A minibinder against a PIN domain nuclease

Our starting design is a 67-residue minibinder that lays its second helix and two strands against a PIN domain nuclease from Nitrospirota. Every structure and outcome here is computed, and none has been checked by experiment.

The target sequence: MSKLVVDASVAIKWYVPEVYSKESIKLLSPAFELYVPDLLFSEIGNILWKHRMKGELSREKSQTIIAAISTVLFSVATSHSLMLNALNIACKYHRTFYDSVYIALAEKQNCRFVTADLKLYNALKNGPLKKYILWVEDIPNA

The starting binder: SRAEEALRILRRIYAETKNPYLREMVEVLMEIVREIARRGLEAFPLVIVDRKSDEKYEVPVRRKRPQ

Structure prediction before any mutation:
């Protein structure tokens, strides 16, 4: 199975159809082993909160998404276990700590961090961390 | 079977939705469901929420490890 680290920008597209949902949903294939920091769940919660504040998502629909993501077979790493390496990455490469948690997990698992965040991808694609980043459109077919 | 139920649901969504992102997504999901079934894997429900309608869909697409 191919290992990938997943972020909230990709995972939310499994539940809320939008641009790149077609690509993002490939990750639910049994061909992939999915790794996430526990931070992912806080980030999903924040995304859902923003949609609710804008009136774009009901309470019932957001609760349903929360229940559904809890059933996804993730290999979950604690942020505590990633903290030192994430801080070193953040300081060395001038990235946010939160992005660096995902990168640290990708480094630990010797795999890529798939993202739909174009700013993040563009920041990394031509630098020393490019081996740890995968753009959502480049997810291989299973 | 869950796979047959999931494919029936996905075909209905594909035929009825006016959301092009959902239609494209469903095409991929059907392939995933077929692969899950071919491998003899147990699927999870996947919930899809279309913000452009009041519709909510439950589709079993993600593997849970057998006990």
């Amino acid at each position: 199975m191919s290992k990938l680290v997943v972020d909230a920008s990709v995972a939310i597209k499994w539940y809320v159809p939008e641009v790149y949902s077609k690509e993002s949903i490939k990750l639910l294939s049994p061909a992939f082993e999915l790794y996430v920091p526990d931070l992912l769940f806080s980030e999903i919660g924040n995304i859902l909160w923003k949609h609710r504040m804008k009136g774009e998502l009901s309470r019932e629909k957001s609760q349903t998404i929360i229940a559904a993501i809890s059933t996804v077979l993730f290999s979950v790493a604690t942020s505590h276990s990633l903290m030192l390496n994430a801080l070193n990455i953040a300081c060395k490469y001038h990235r946010t700590f939160y992005d660096s948690v995902y990168i640290a997990l990708a480094e630990k698992q010797n795999c890529r961090f798939v993202t739909a965040d174009l700013k993040l991808y563009n920041a990394l694609k031509n630098g020393p961390l490019k081996k740890y980043i995968l753009w959502v459109e480049d997810i291989p077919n299973a | 079977s869950r796979a047959e139920e999931a494919l029936r649901i996905l075909r209905r969504i594909y035929a009825e939705t006016k959301n092009p992102y959902l239609r494209e997504m469903v095409e991929v999901l059907m392939e995933i469901v077929r692969e899950i079934a071919r491998r003899g894997l147990e699927a999870f429900p996947l919930v899809i929420v279309d913000r452009k309608s009041d519709e909510k869909y439950e589709v079993p697409v993600r593997r849970k490890r057998p006990q």

Along the binder's helix, Tyr21, Leu22 and Met25 gather around target Pro17, Val28 and Leu29 rest on target Ile25, and the far end surrounds target Pro30. On the binder's first strand, Val49 makes a backbone-to-backbone hydrogen bond with target Tyr15. Beyond it, binder Arg51 forms salt bridges with target Glu18 and Glu56, and binder Arg62, on the second strand, lies against target Leu28 and Val72. All swaps are in the binder, and each variant is made from the best design so far and compared with it.

We begin with p.Ile32Trp and p.Leu46Trp, whose predicted effect is strongly unfavorable for binding. Helix residue Ile32 rests on target Lys26, Leu28 and Ser29, and strand residue Leu46 on target Tyr15 and Leu28. The tryptophans keep those partners and both reach target Ile25, but other helix residues lose their packing on target Lys26 and Pro30. The bulky rings may be propping the helix away from the surface.

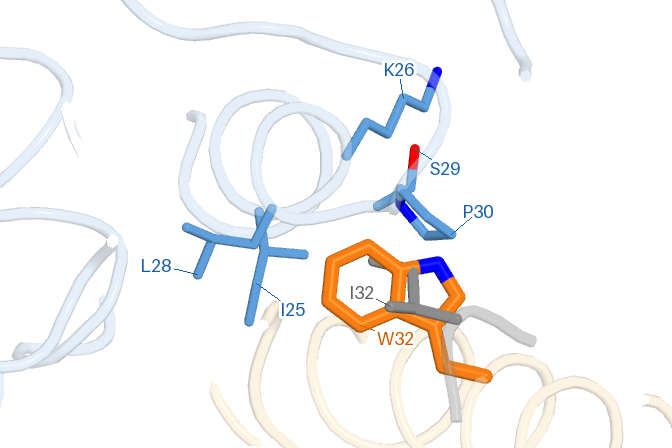
The p.Ile32Trp swap beside target Ile25, Lys26, Leu28, Ser29 and Pro30, with the old side chain gray, the new one orange and target residues blue. These views use one predicted model apiece and draw its polar contacts as dashes; only those that persist from model to model count as bonds in the text.

For the variant pairing p.Ile32Trp with p.Val47Thr, we'd expect weaker binding than the starting design's. This time the tryptophan only grazes the target, and the same helix contacts disappear. On the first strand, Val47 sits against target Thr64 and Ala68, whereas the more polar threonine makes only glancing contact. The repeated pattern suggests that tryptophan is too large for position 32, although neither variant isolates it.

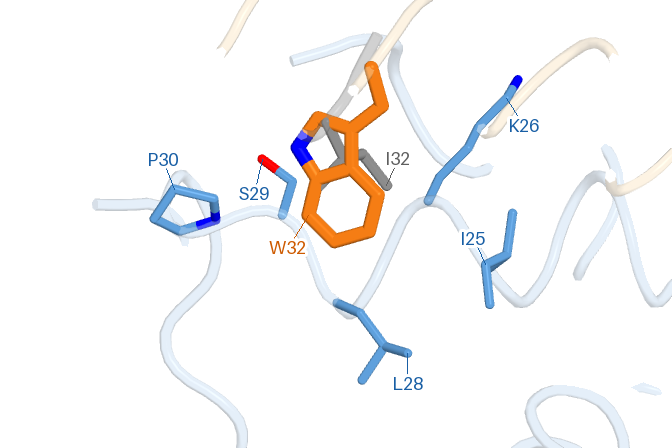
The p.Ile32Trp swap in this variant, with target Ile25, Lys26, Leu28, Ser29 and Pro30.

Introducing p.Asn19Val, p.Tyr21Lys, p.Val28Asp and p.Glu35Met is predicted to lower binding sharply. No reliable arrangement of the complex emerges, so we can reason only from the old contacts. Removing an aromatic ring from target Pro17 and placing a charge against target Ile25 are both plausible costs.

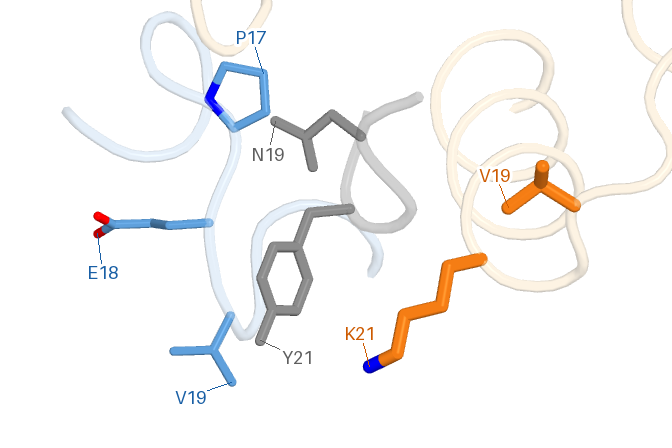
The p.Tyr21Lys and p.Asn19Val swaps laid onto the earlier design's pose, near target Pro17, Glu18 and Val19.

With p.Leu22Asn and p.Arg62His, the binder's modelled hold loosens greatly, and its placement is again uncertain. Asparagine is a polar substitute for a leucine that covers target Pro17. Histidine lacks the reach of an arginine that hydrogen-bonds to the backbone of target Leu27 and Ser29. Either swap could be responsible.

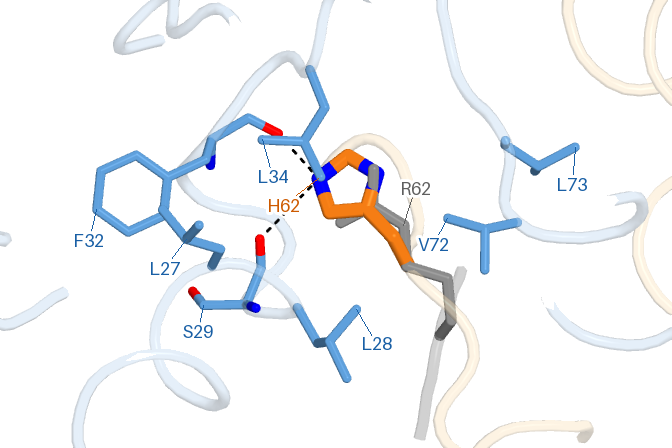
The p.Arg62His swap among target Leu27, Leu28, Ser29, Leu34 and Val72.

Next come p.Ile32Asn and p.Ile36Asn, and their computed effect on binding is highly unfavorable. The isoleucines cover the target's stretch from Lys26 to Pro30. In their place, Asn32 merely brushes target Ile25 and Asn36 finds no lasting partner, while neighboring helix residues let go of target Lys26 and Pro30. Small amides seem unable to replace this hydrophobic packing.

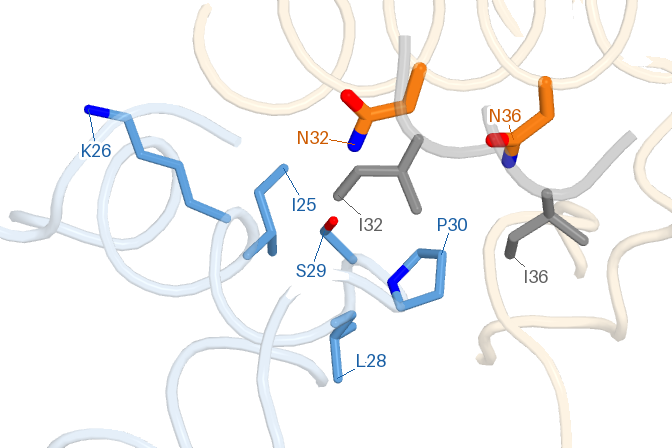
The p.Ile32Asn and p.Ile36Asn swaps opposite target Ile25, Lys26, Leu28, Ser29 and Pro30.

For the variant carrying p.Leu22Phe, p.Val49Trp, p.Val61Met and p.Arg65Ile, we'd expect much weaker binding. The binder cannot be placed with confidence. Its positions 61 and 65 have little contact to lose, so suspicion falls on the large rings, especially a tryptophan where valine fits against target Lys61 and Ile65.

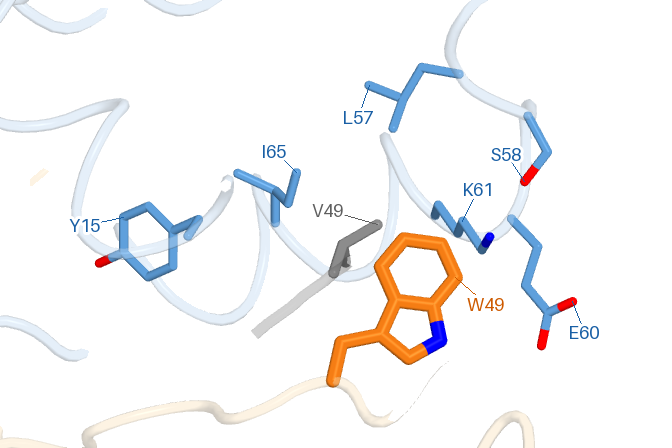
The p.Val49Trp swap laid onto the earlier design's pose, near target Tyr15, Leu57, Lys61 and Ile65.

Introducing p.Val28Arg, p.Arg39Glu, p.Ile48Phe and p.Ser53Asn is expected to reduce binding severely, and leaves no trustworthy pose. Arginine would bring a positive charge toward target Lys26, and phenylalanine might crowd the place where binder Ile48 meets target Pro17, but we cannot separate the swaps.

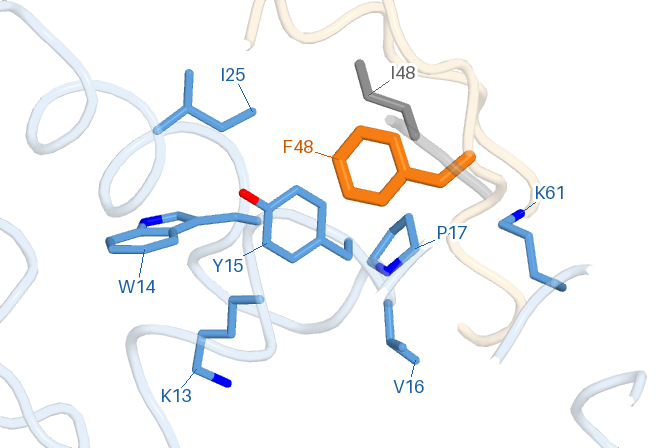
The p.Ile48Phe swap near target Trp14, Tyr15, Val16 and Pro17.

With p.Glu55Lys and p.Arg62Lys, the predicted hold becomes far looser, with no dependable model of the complex. Binder position 55 lies at the edge of target Lys61, so reversing its charge may cause repulsion. Lysine at 62 keeps the charge but lacks arginine's broad hydrogen-bonding group, which suits the target's exposed backbone.

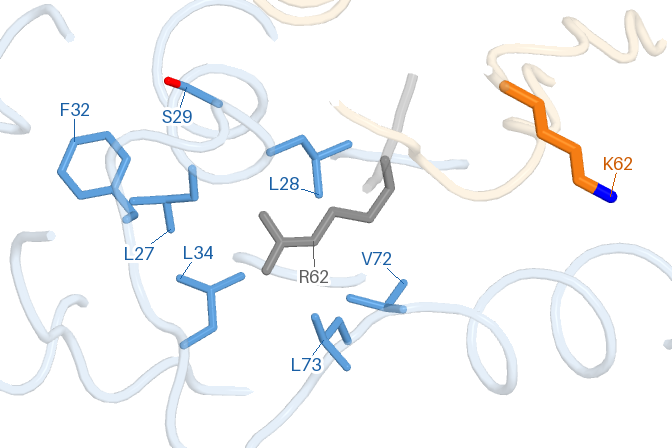
The p.Arg62Lys swap laid onto the earlier design's pose, with target Leu27, Leu28, Ser29 and Val72.

Now take p.Tyr21Glu alone: its predicted effect is very unfavorable for binding. Tyrosine spreads across the target's Pro17, Glu18 and Val19. Glutamate still meets the proline but loses target Val19, and sets its negative charge beside target Glu18. This loss belongs to a single swap, and it probably reflects both reduced coverage and repulsion.

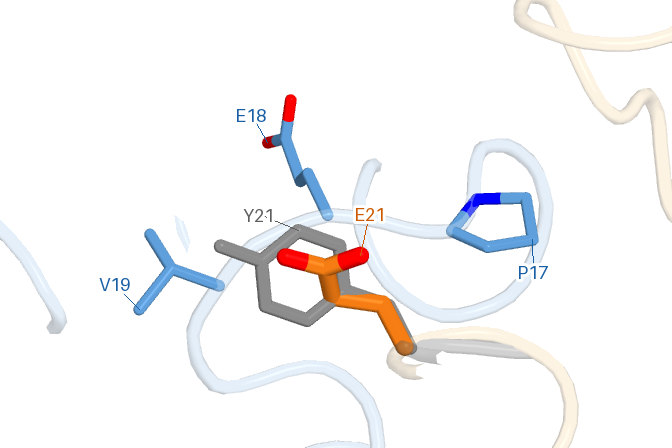
The p.Tyr21Glu swap against target Pro17, Glu18 and Val19.

For the variant with p.Ile36Leu, p.Phe44Gln, p.Val49Ile and p.Lys56Glu, we'd expect stronger binding than the starting design's. Binder Leu36 stays on target Pro30, and Gln44 replaces ring packing on target Thr71 with a hydrogen bond to its backbone. Binder Ile49 keeps the backbone bond to target Tyr15 and, being a carbon larger, also reaches target Leu57. Binder Glu56 gives up lysine's salt bridge to target Glu60. The gains apparently outweigh that loss, and all four swaps carry forward in the best design so far.

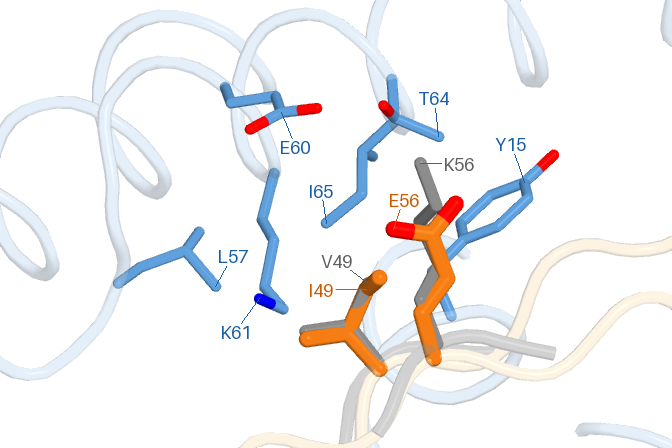
The p.Val49Ile and p.Lys56Glu swaps with target Tyr15, Leu57, Glu60, Lys61, Thr64 and Ile65.

Introducing p.Met30Ile and p.Arg51Leu is predicted to raise binding. Helix position 30 has no stable target contact before or after. In the binder's loop, leucine surrenders arginine's salt bridges to target Glu18 and Glu56 and its hydrogen bond to target His51, and nestles against target Val16, His51 and Leu57. Exposed salt bridges compete with water, so covering this nonpolar patch may be worth more, though an indirect contribution from position 30 remains possible. Both swaps are kept.

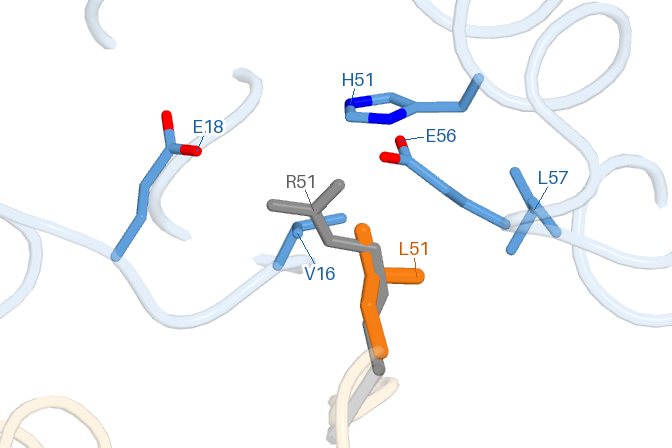
The p.Arg51Leu swap among target Val16, Glu18, His51, Glu56 and Leu57.

With p.Ile32Val, p.Leu41Glu, p.Leu51Val and p.Arg65His, the computed hold loosens dramatically. The shorter valines fall away from target Leu28 at position 32, and from target His51 and Leu57 at position 51. Binder Glu41 scarcely reaches target Pro30, and His65 loses the contacts that arginine by now makes with target Val72 and Leu73. Every site gives something up, so the cost may well be shared.

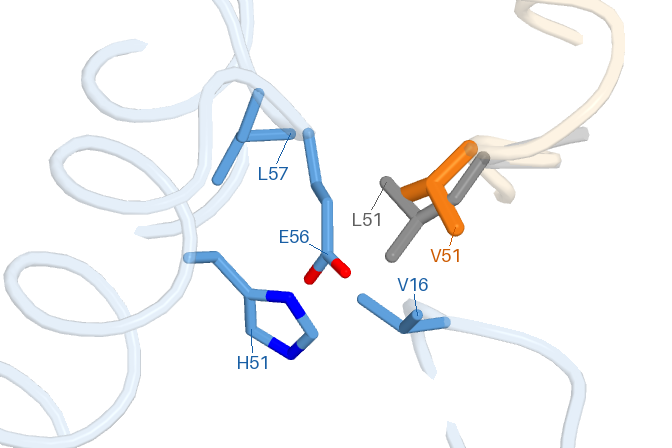
The p.Leu51Val swap facing target Val16, His51, Glu56 and Leu57.

For p.Glu35Gln, the predicted effect on binding is neutral. This helix position stays against target Pro30, and the amide adds a hydrogen bond to target Ser29. Such a bond may simply replace one with water, and the swap is not kept.

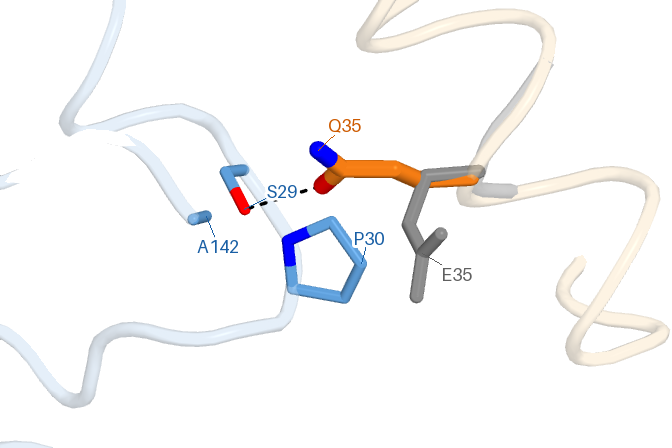
The p.Glu35Gln swap beside target Ser29 and Pro30.

For the p.Leu41Phe variant, we'd expect binding on par with the best design so far. Either side chain lies on target Pro30, and a new hydrogen bond from binder Arg39 to that proline's backbone brings no evident benefit. This loop position seems to accept either hydrophobic shape, and leucine stays.

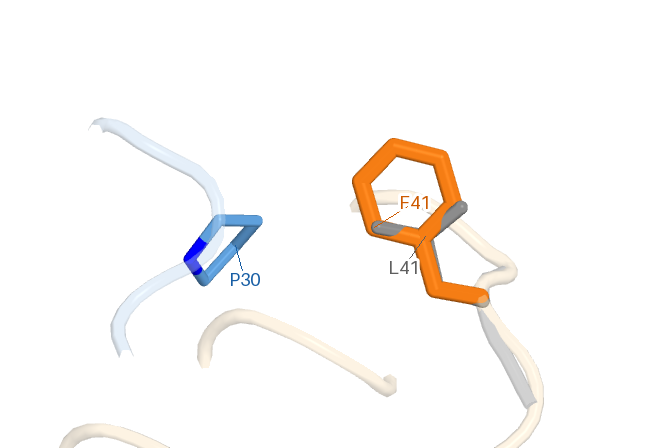
The p.Leu41Phe swap next to target Pro30.

Introducing p.Arg62Met is predicted to strengthen binding. In the best design so far, the arginine rests on target Leu28 and hydrogen-bonds to target Thr71 and the backbone of target Ala68. Methionine drops those bonds and lies against target Leu28 and Val72. A flexible, uncharged chain probably suits these nonpolar neighbors, which also fits the poor showing of the earlier variants containing histidine or lysine here. This swap earns the credit alone and carries forward.

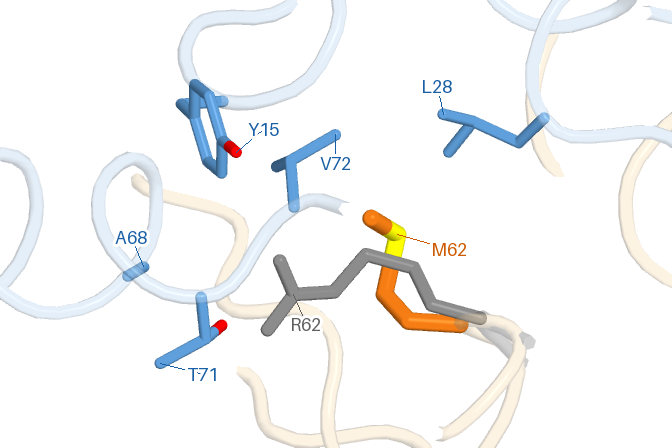
The p.Arg62Met swap among target Tyr15, Leu28, Ala68, Thr71 and Val72.

With p.Met25Val, p.Leu29Val, p.Ile48Leu and p.Ile49Met, the modelled hold is much looser. On the binder's helix, Val25 cannot reach target Trp14 and Pro17 as methionine does, and Val29 only skims target Ile25. On its strand, Leu48 leaves target Pro17, and Met49 loses the backbone bond to target Tyr15. The replacements are all hydrophobic, so length and branching appear to matter as well.

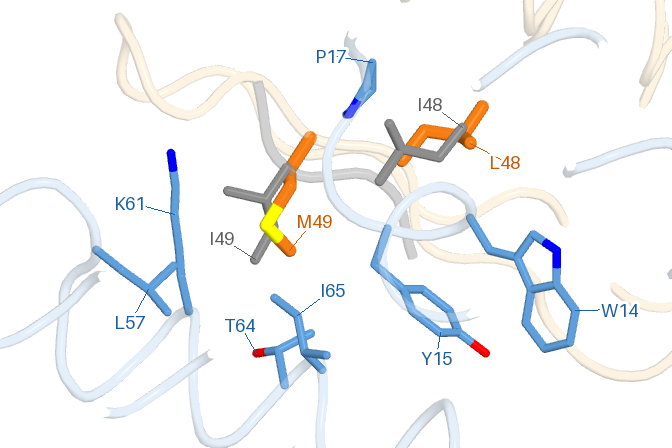
The p.Ile49Met and p.Ile48Leu swaps near target Trp14, Tyr15, Pro17, Lys61 and Ile65.

Consider p.Leu36Arg with p.Arg39His, where the computed effect is unfavorable for binding. Binder Arg36 remains on target Pro30 and adds a hydrogen bond to the backbone of target Leu28, but His39 slips off the proline. Farther away, binder Met62 loses target Leu28 and Val72, and binder Arg65 loses target Leu73. The new bond seems a poor trade for that packing.

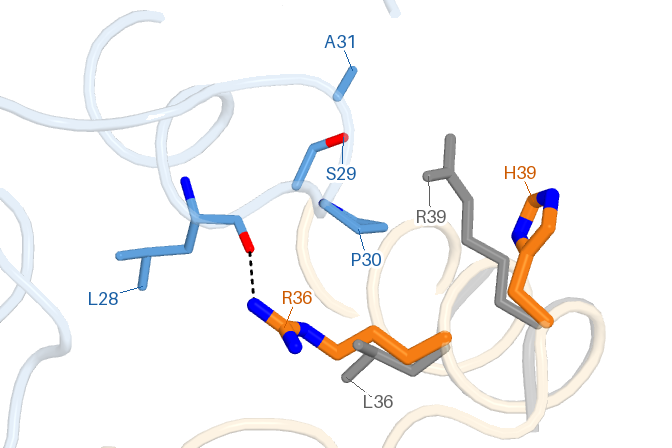
The p.Leu36Arg and p.Arg39His swaps around target Leu28, Ser29, Pro30 and Ala31.

For the variant with p.Val26Ala and p.Gln44Glu, we'd expect binding to stay about level. Helix position 26 has no lasting target contact in either form. Binder Glu44 loses the hydrogen bond to the backbone of target Thr71, and binder Leu51 leaves target His51, while binder Arg63 picks up target Pro30. The glutamine's bond may be dispensable, or its loss may be offset. Neither swap is kept.

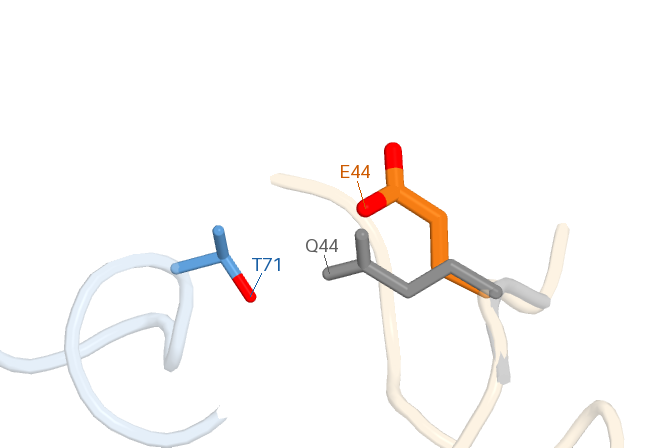
The p.Gln44Glu swap beside target Thr71.

The best design overall is therefore the one reached with p.Arg62Met, which also carries p.Met30Ile, p.Ile36Leu, p.Phe44Gln, p.Val49Ile, p.Arg51Leu and p.Lys56Glu. Its interface is modelled with confidence, and it is predicted to bind far better than the starting design.

The final binder: SRAEEALRILRRIYAETKNPYLREMVEVLIEIVRELARRGLEAQPLVIIDLKSDEEYEVPVMRKRPQ

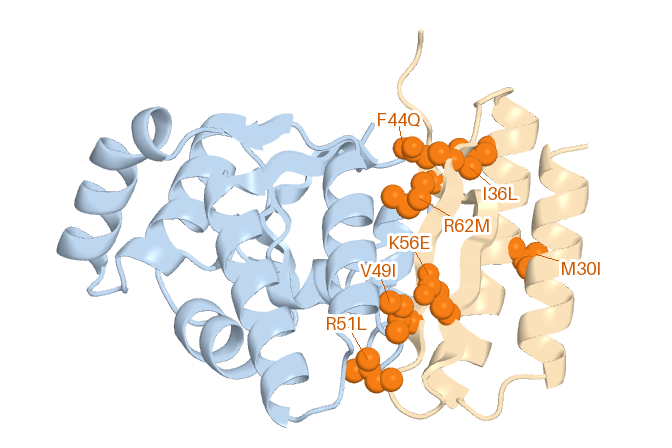
The whole final complex, with the target pale blue, the binder pale orange and the side chains that differ from the start as orange spheres.

So what does this target want? The predictions favor closely fitted, largely hydrophobic packing. On the binder's helix, that means tyrosine at 21 over the target's Pro17 loop, methionine at 25 reaching target Trp14, and aliphatic side chains at 28, 29, 32 and 36 along the target's stretch from Ile25 to Pro30. On the strands and their connecting loop, they favor isoleucine at 48 and 49, with the backbone bond to target Tyr15 intact, leucine at 51 against target Val16 and Leu57, and methionine at 62 against target Leu28 and Val72. The preferences at 21 and 62 rest on single swaps, while the others are inferred from combinations.

Binder positions 26, 35, 41 and 44 allow some latitude. Elsewhere, the predictions argue against an acid at 21, large rings at 32, 46, 48 or 49, polar replacements along the helix's hydrophobic face, and shortening the side chains at 25, 29, 32 or 51. They also caution against giving up well-fitted packing to gain a hydrogen bond or keep a salt bridge.